# Editing a minibinder against a Parcubacteria haloacid dehalogenase

The target is a protein annotated as a haloacid dehalogenase from the Parcubacteria group, possibly a single domain of it.

Target sequence: MNNLLKKSIKKYQKVQDLAYGVQKLSNKIRTKSKEAIALLRRDNIKESKKNIKETEELFKLINKIIKKNRELLNQSFYKEAVEEYIEAITYFNFLTSSKTKIPDFIKVGAEEIISGTCDFTGELVRRAVTIANLKNLQDLTLYQKAVENVAQELTKVGFRGKLRQKYDEVERNLRKLEDILYDIKLKK

Starting binder, 65 residues: SEERFIRRIFRELRRKSRGNPEARRKLRRYEARFNFFSNFFGDISESVLRVFARALRRFARKYFQ

Modelled complex:
């Protein structure tokens, strides 16, 4: 009993240390991804790309410290970081070119892709409000079409919990864009 | 298909835009948006294709009247 318990405690502490390491790196990834999104709002493409590349290096570091303990990537901190990264890279690709892909070494779950895409539609609405006075009806129409396409794909699914809330936000975002476009057409 | 037709229009306008940096920059922005829809959604709906067709028609009138 005594040696078994001591060995089990050491195993437990080692796994907890690795989990804490993943949590710290995941928080850095989430922060860097949020910074990239803020830079994209200001059309600072160059610095946003730099931040995205830095998050990708942090994902490599996570893979290095966990080694074979891949179950440590099931933590909510990691999933939230992936979600934010997906939002950042999706928004980056929308504004620039769709050449940036999610690297194969990043473990990405379906729920994080869906949630990050939903959050991306919110950034399109935010941007649309900013540029509405510039009378760029064609760009605004494309923003609305992008959100509409997301909504059309997601309406096929019976979401629950967090993802249901995200889907409801997409529908609200679509309505906001439609209202912005309608208001602009009326002022012509 | 209508998507192939739009891609052909992009190619021709890219060729005509040689020597006009402003036209090339604007066309690249439209092409980037078009590729986003194609890559992210897999297909481009007819309503989205019509938006691009209208945008490219206006582009051609502005620069190549």
């Amino acid at each position: 009993m005594n040696n078994l318990l001591k060995k089990s405690i050491k195993k437990y502490q080692k796994v907890q240390d690795l989990a804490y390491g993943v949590q710290k790196l995941s928080n850095k990834i989430r922060t860097k991804s949020k910074e990239a999104i803020a830079l994209l709002r200001r059309d600072n493409i160059k610095e946003s790309k730099k931040n995205i590349k830095e998050t990708e290096e942090l994902f490599k570091l996570i893979n290095k410290i966990i080694k074979k303990n891949r179950e440590l990537l099931n933590q909510s901190f990691y999933k939230e970081a992936v979600e934010e990264y997906i939002e950042a890279i999706t928004y980056f690709n929308f504004l620039t070119s769709s050449k940036t892909k999610i690297p194969d070494f990043i473990k990405v779950g379906a729920e994080e892709i869906i949630s990050g895409t939903c959050d991306f539609t919110g950034e399109l609405v935010r941007r649309a409000v900013t540029i509405a006075n510039l009378k760029n009806l064609q760009d605004l129409t494309l923003y609305q079409k992008a959100v509409e396409n997301v909504a059309q794909e997601l309406t096929k699914v019976g979401f629950r919990g967090k993802l249901r809330q995200k889907y409801d936000e997409v529908e609200r975002n679509l309505r906001k864009l439609e209202d912005i476009l309608y208001d602009i057409k009326l002022k012509k | 298909s209508e998507e192939r037709f739009i891609r052909r229009i992009f190619r021709e306008l890219r060729r005509k835009s040689r020597g006009n940096p402003e036209a090339r920059r604007k066309l690249r922005r439209y092409e980037a948006r078009f590729n986003f829809f194609s890559n992210f959604f897999g297909d481009i709906s007819e309503s989205v294709l019509r938006v691009f067709a209208r945008a490219l028609r206006r582009f051609a009138r502005k620069y190549f009247q």

The site is mostly helical, centered on target residues Thr90 to Ser97, Thr117, Phe120 and Gln138 to Glu153. The binder faces it with its second and third helices and the loop between them. All structures are computed, and every change in binding reflects a model's assessment of the interface rather than a measurement.

## Phe36Lys/Phe37Trp

On the binder's second helix, Phe36 rests against target Thr90, Asn93, Phe94 and Phe120, and Phe37 against Leu142, Lys145 and Ala146. Predicted binding moves downward from the starting design. The model cannot place this variant reliably. A charge in a largely nonpolar patch or an oversized ring could be responsible.

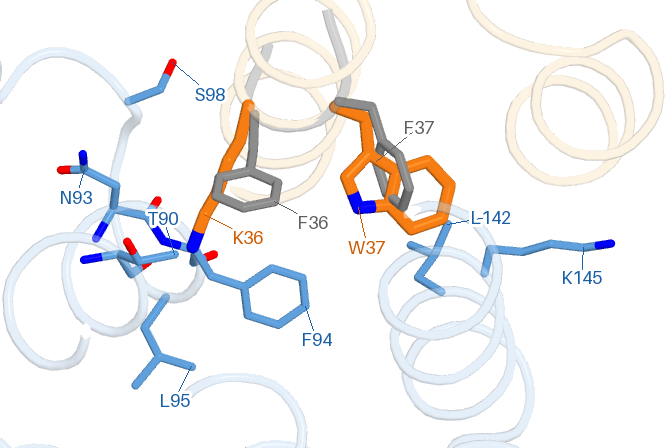
Phe36Lys/Phe37Trp laid onto the earlier pose near target Phe94 and Leu142, with old side chains gray, new ones orange and target residues blue. The close-ups each come from a single predicted structure, whose polar contacts are dashed; the text follows the consensus of the predictions, so the two can differ.

## Glu31Lys/Ser45Glu

Neither Glu31, on the binder's second helix, nor Ser45, in its loop, makes steady target contact. Modelled binding far surpasses that of the starting design, and both edits carry forward.

Lys31 only grazes target Ser97, and Glu45 brushes Asn149 and Gln152. Elsewhere, binder Tyr30 gains contact with target Leu142, while binder Arg33 gains a salt bridge to Asp139 and loses its backbone hydrogen bond to Leu95. The edits may act indirectly, as their own contacts hardly explain the gain.

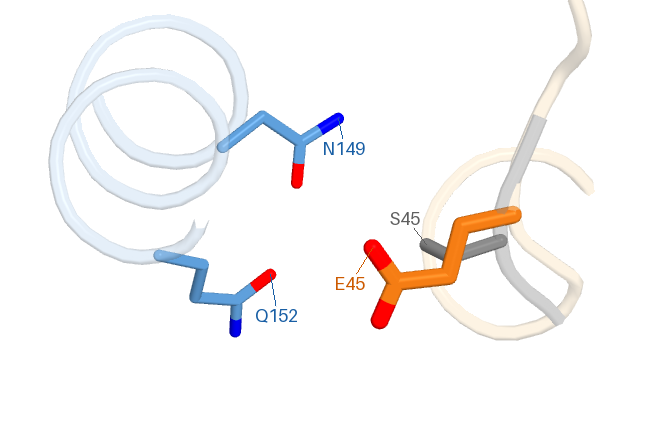
Ser45Glu beside target Asn149 and Gln152.

## Arg28Asn/Arg54Glu

Binder Arg28 skims target Ser97, and Arg54, on the third helix, leans on Gln138. With these edits, the complex is predicted to form about as readily, and the best design so far stands. Asn28 and Glu54 touch the same partners lightly, suggesting tolerant edge positions.

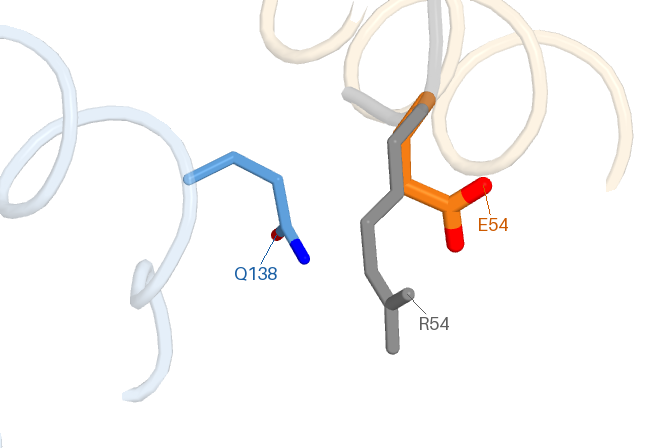
Arg54Glu beside target Gln138.

## Tyr30Glu/Phe36Tyr

Binder Tyr30 lies against target Gln138, Asp139 and Leu142, and Phe36 occupies the Phe94 and Phe120 patch. Per the model, binding falls sharply below the best design so far.

The pose shifts. Glu30 has no steady partner, and Tyr36 meets target Asn93, Phe94 and Ser97, leaving Thr90 and Phe120. Target Asp139 may repel the glutamate, and the added hydroxyl may suit the nonpolar patch poorly.

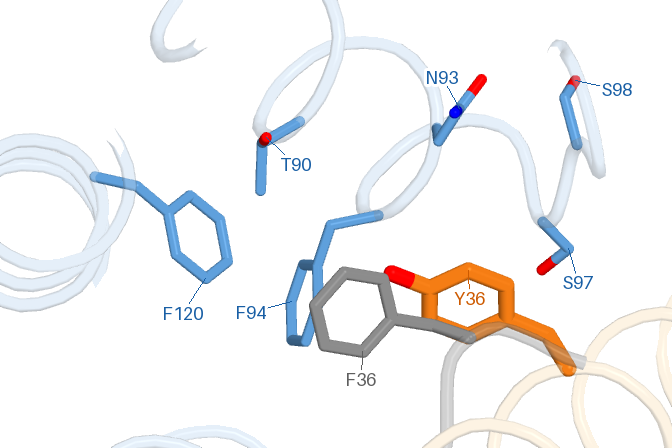
Phe36Tyr with target Asn93, Phe94, Ser97 and Phe120.

## Phe41Tyr/Phe52Tyr

Binder Phe41 covers target Asn149 and Val150, while Phe52, on the third helix, meets Leu142. Predicted binding trails far behind the best design so far, and no dependable pose emerges. Each edit adds just a hydroxyl, which could be costly if buried without a hydrogen-bond partner.

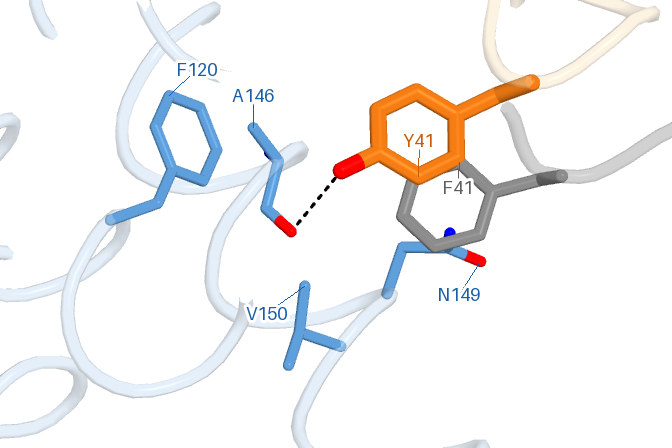
Phe41Tyr with target Phe120, Ala146, Asn149 and Val150.

## Arg33Tyr/Ala55Ile

Binder Arg33 contacts target Phe94 and Leu142, hydrogen-bonds to the Phe94 backbone and forms a salt bridge with Asp139. Binder Ala55 touches Gln138. After these edits, the complex is expected to form more readily, making this the best design so far.

Tyr33 nestles among target Phe94, Asp139, Leu142 and Tyr143, hydrogen-bonding to Asp139 and Tyr143. A ring with a polar tip plausibly suits this mixed surface. Ile55 reaches target Leu142 as well as Gln138, and binder Glu45 gains a hydrogen bond to Asn149, so the credit cannot be assigned to one edit.

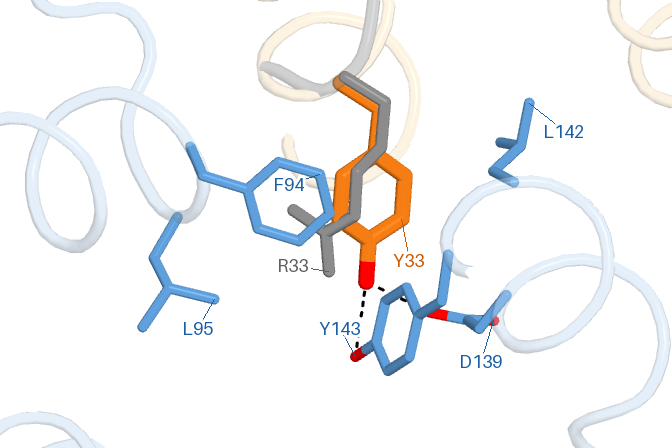
Arg33Tyr among target Phe94, Asp139, Leu142 and Tyr143.

## Tyr30His/Glu45Asp

Binder Tyr30 now rests on target Gln138, and Glu45 hydrogen-bonds to Asn149 despite the like charge of nearby Glu148. Computed binding moves downward relative to the best design so far. His30 and Asp45 only graze Gln138 and Asn149, respectively, and the hydrogen bond disappears. Both replacements are shorter and probably lack reach.

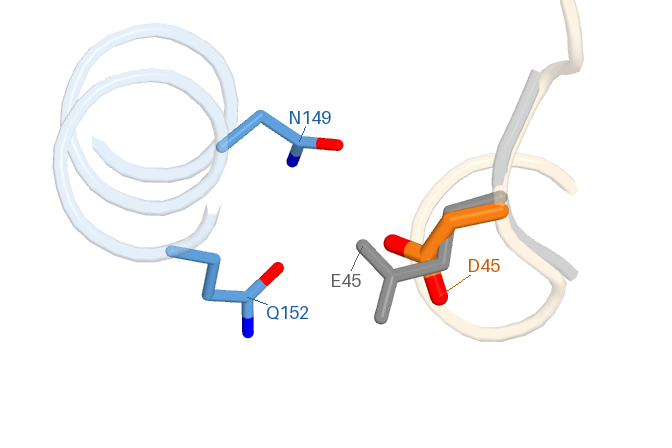
Glu45Asp beside target Asn149 and Gln152.

## Phe40Met/Ile55Ala

Binder Phe40 sits against target Thr90 and Thr117, and Ile55 against Gln138 and Leu142. Predicted binding surpasses that of the best design so far, and both edits carry forward, restoring the original Ala55.

Met40 retains only Thr117, and Ala55 only Gln138. Binder Arg29 trades its salt bridge with target Asp139 for one with Asp43, and also engages Leu95. Flexible methionine may let the helix settle differently, though neither edit is isolated.

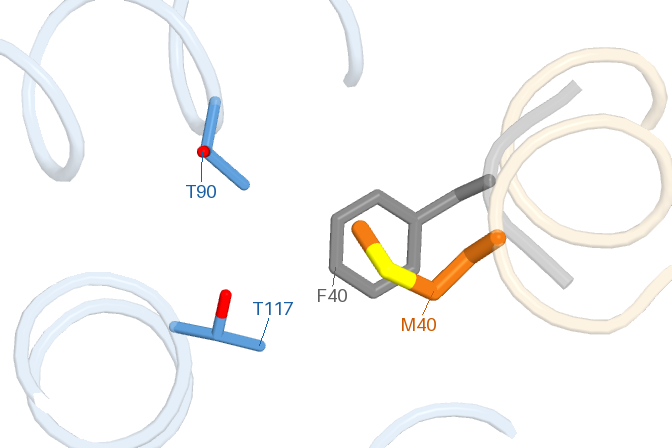
Phe40Met with target Thr90 and Thr117.

## Phe36Tyr/Phe37Asp

Binder Phe36 now contacts target Phe94, Phe120 and Ala146, and Phe37 lies along Lys145 and Ala146. The edited complex is predicted to form far less readily than with the best design so far. Its pose is uncertain. Aspartate could in principle pair with target Lys145, but lost nonpolar contact, together with the hydroxyl at binder position 36, likely outweighs that.

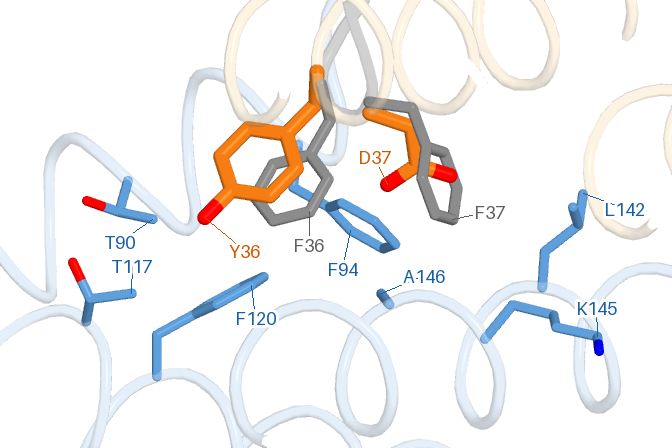
Phe36Tyr/Phe37Asp laid onto the earlier pose near target Phe94, Phe120, Lys145 and Ala146.

## Arg29His/Phe41Val

Binder Arg29 pairs with target Asp43 and hydrogen-bonds to the Leu95 backbone, though positive Arg127 is close. Binder Phe41 spans Asn149, Val150 and Glu153. Modelled binding drops steeply from the best design so far.

His29 merely brushes Leu95, and Val41 Asn149. Hydrogen bonds from binder Glu45 and Ser47 to target Asn149 and Lys145 also vanish. The shorter side chains seem to loosen both ends of the interface.

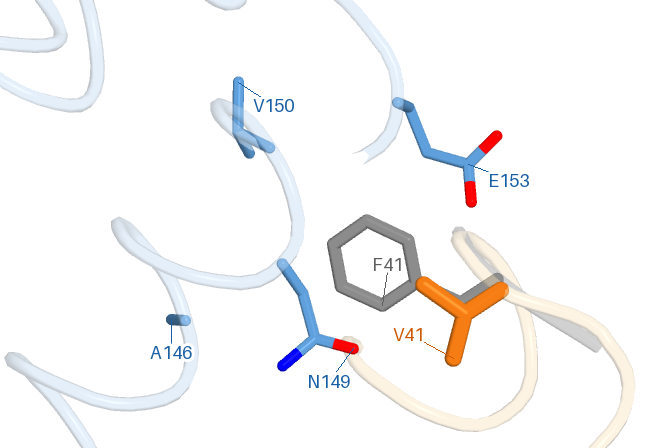
Phe41Val with target Asn149, Val150 and Glu153.

## Arg29Phe/Val51Met

Binder Arg29 engages target Asp43 and Leu95, while Val51, on the third helix, fits against Thr141 and Leu142. Predicted binding falls far short of the best design so far, with no trustworthy placement. Phenylalanine cannot reproduce arginine's polar bonds, and methionine may crowd valine's space.

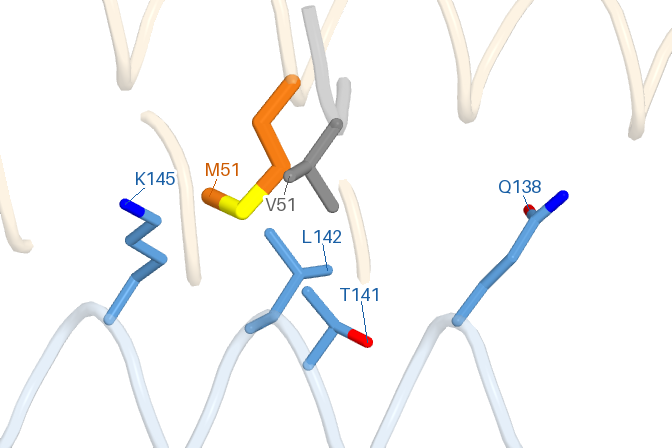
Val51Met near target Thr141, Leu142 and Lys145.

## Phe52Tyr/Ala55Leu

Binder Phe52 touches target Leu142, and Ala55 touches Gln138. With these edits, the complex is expected to form much less readily than with the best design so far. Both new residues keep those partners, while binder Tyr33 loses packing against target Asp139. The contacts leave the size of the loss unexplained, though Tyr52 has now appeared in two poorly rated variants.

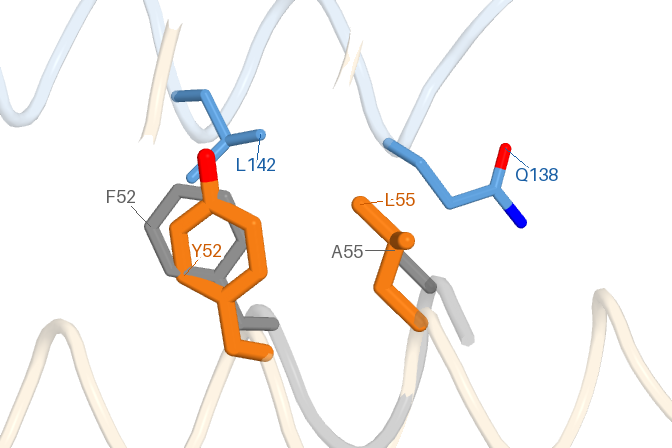
Phe52Tyr/Ala55Leu with target Gln138 and Leu142.

## Phe36Gln/Phe41Leu

Binder Phe36 lies against target Phe94, Phe120 and Ala146, and Phe41 against Asn149, Val150 and Glu153. Per the model, binding moves far below the best design so far, and the pose is unresolved. Glutamine is polar and leucine lacks a flat face, so neither is likely to replace a phenyl ring here.

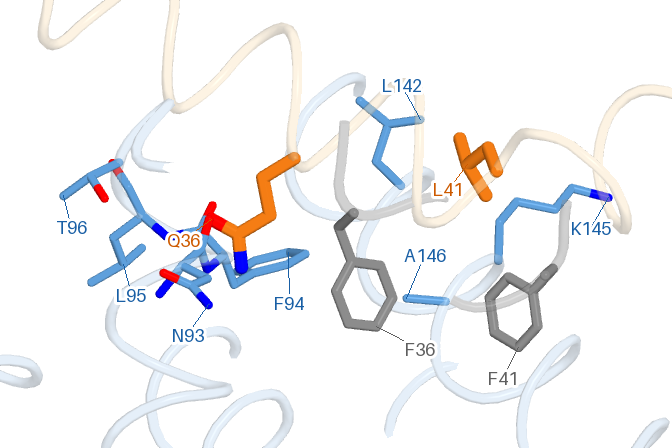
Phe36Gln/Phe41Leu laid onto the earlier pose near target Phe94, Leu142 and Ala146.

## Phe37Val/Phe41Gln

Binder Phe37 and Phe41, one turn apart, cover the target helix from Lys145 to Glu153. Computed binding lags far behind the best design so far. The model finds no convincing arrangement, perhaps because removing both rings strips away a continuous nonpolar surface.

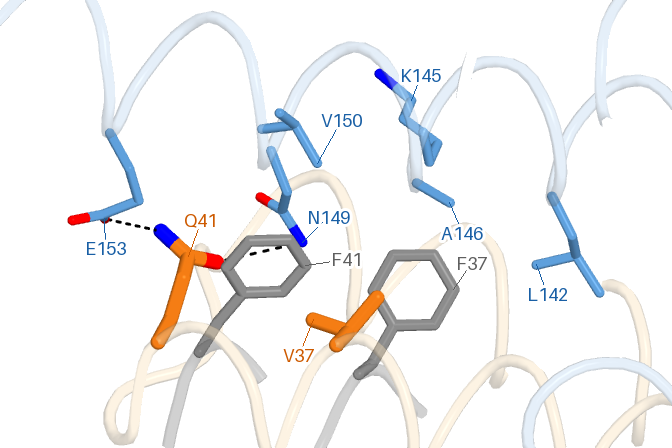
Phe37Val/Phe41Gln near target Lys145, Ala146, Asn149 and Val150.

## Phe37Gln/Glu45Ser

Binder Phe37 rests on target Lys145 and Ala146, and Glu45 hydrogen-bonds to Asn149. The edited complex is predicted to form less readily than with the best design so far.

Gln37 now hydrogen-bonds to Asn149, Ser45 has no steady contact, and binder Ser47 loses its bond to Lys145. The new polar link apparently does not repay the lost interactions.

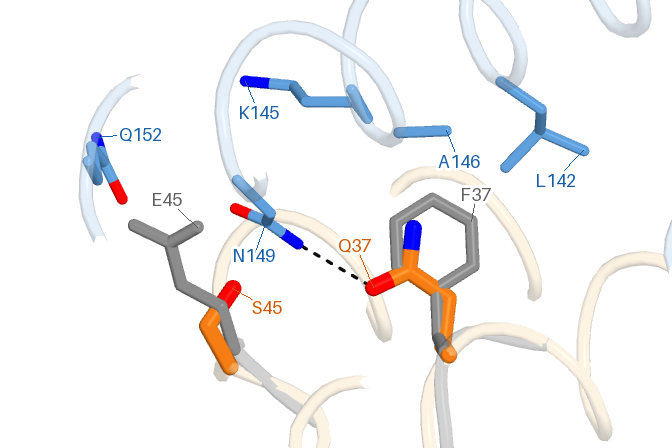
Phe37Gln/Glu45Ser near target Lys145, Ala146 and Asn149.

## Phe36Ile/Arg58Met

Binder Phe36 meets target Phe94, Phe120 and Ala146, while Arg58, on the third helix, grazes Lys135. Modelled binding moves sharply downward from the best design so far.

Ile36 contacts target Asn93 and Phe94 but misses Phe120 and Ala146. Met58 settles against Gln138, and binder Arg29 leaves Asp43 and Leu95 for Asp139. Hydrophobicity alone may be insufficient at position 36, although the paired edit clouds this.

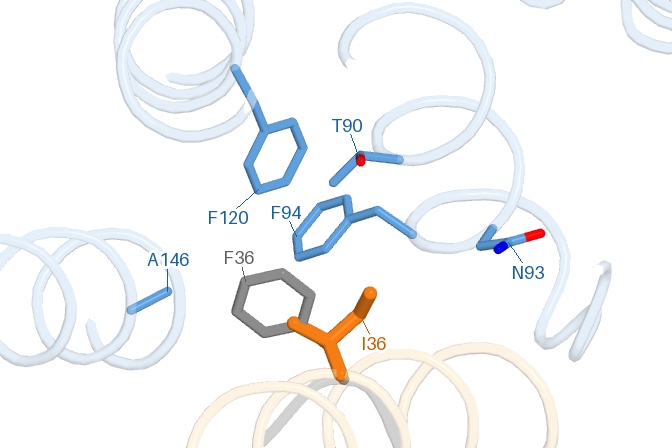
Phe36Ile with target Asn93, Phe94, Phe120 and Ala146.

## The resulting design

The best design overall is the Phe40Met/Ile55Ala variant, which differs from the start by Glu31Lys/Arg33Tyr/Phe40Met/Ser45Glu. Its predicted binding is far better than the start's, and the model is confident in its interface.

Final sequence: SEERFIRRIFRELRRKSRGNPEARRKLRRYKAYFNFFSNMFGDIEESVLRVFARALRRFARKYFQ

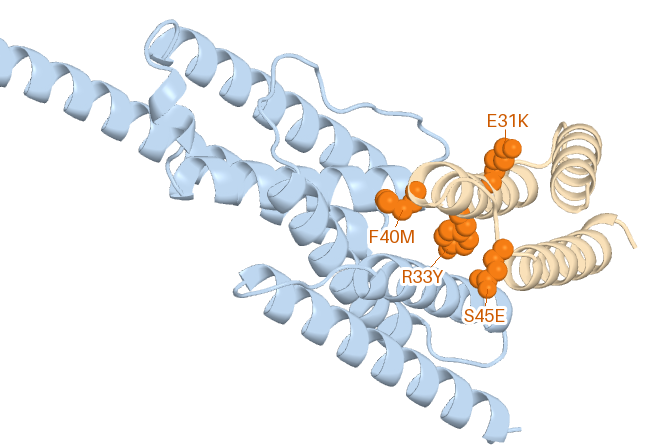
The final complex, with the target pale blue, the binder pale orange and side chains that differ from the start as orange spheres.

## What the predictions favor

Because edits came in pairs, individual preferences remain inferences. The predictions favor phenylalanines at binder positions 36, 37 and 41, covering target Phe94, Phe120 and the helix from Lys145 to Glu153. Every variant replacing one fares worse. Tyrosine at binder position 33 offers both packing and hydrogen bonds around target Asp139 and Tyr143, while position 40 accepts methionine against Thr117. On the binder's third helix, Val51 and Phe52 supply nonpolar contact with target Leu142, and alanine suffices at 55.

Around this core, the model favors side chains with reach: binder Arg29 toward target Asp43 and Leu95, Tyr30 toward Asp139 and Leu142, and Glu45 toward Asn149. Binder Lys31 accompanies a large predicted gain without a clear contact role, and positions 28 and 54 appear tolerant. The changes to avoid are shortening binder residues 29, 30 or 45, and exchanging the phenylalanines at 36, 37, 41 or 52 for charged, polar or smaller side chains, or even for tyrosine where it was tried.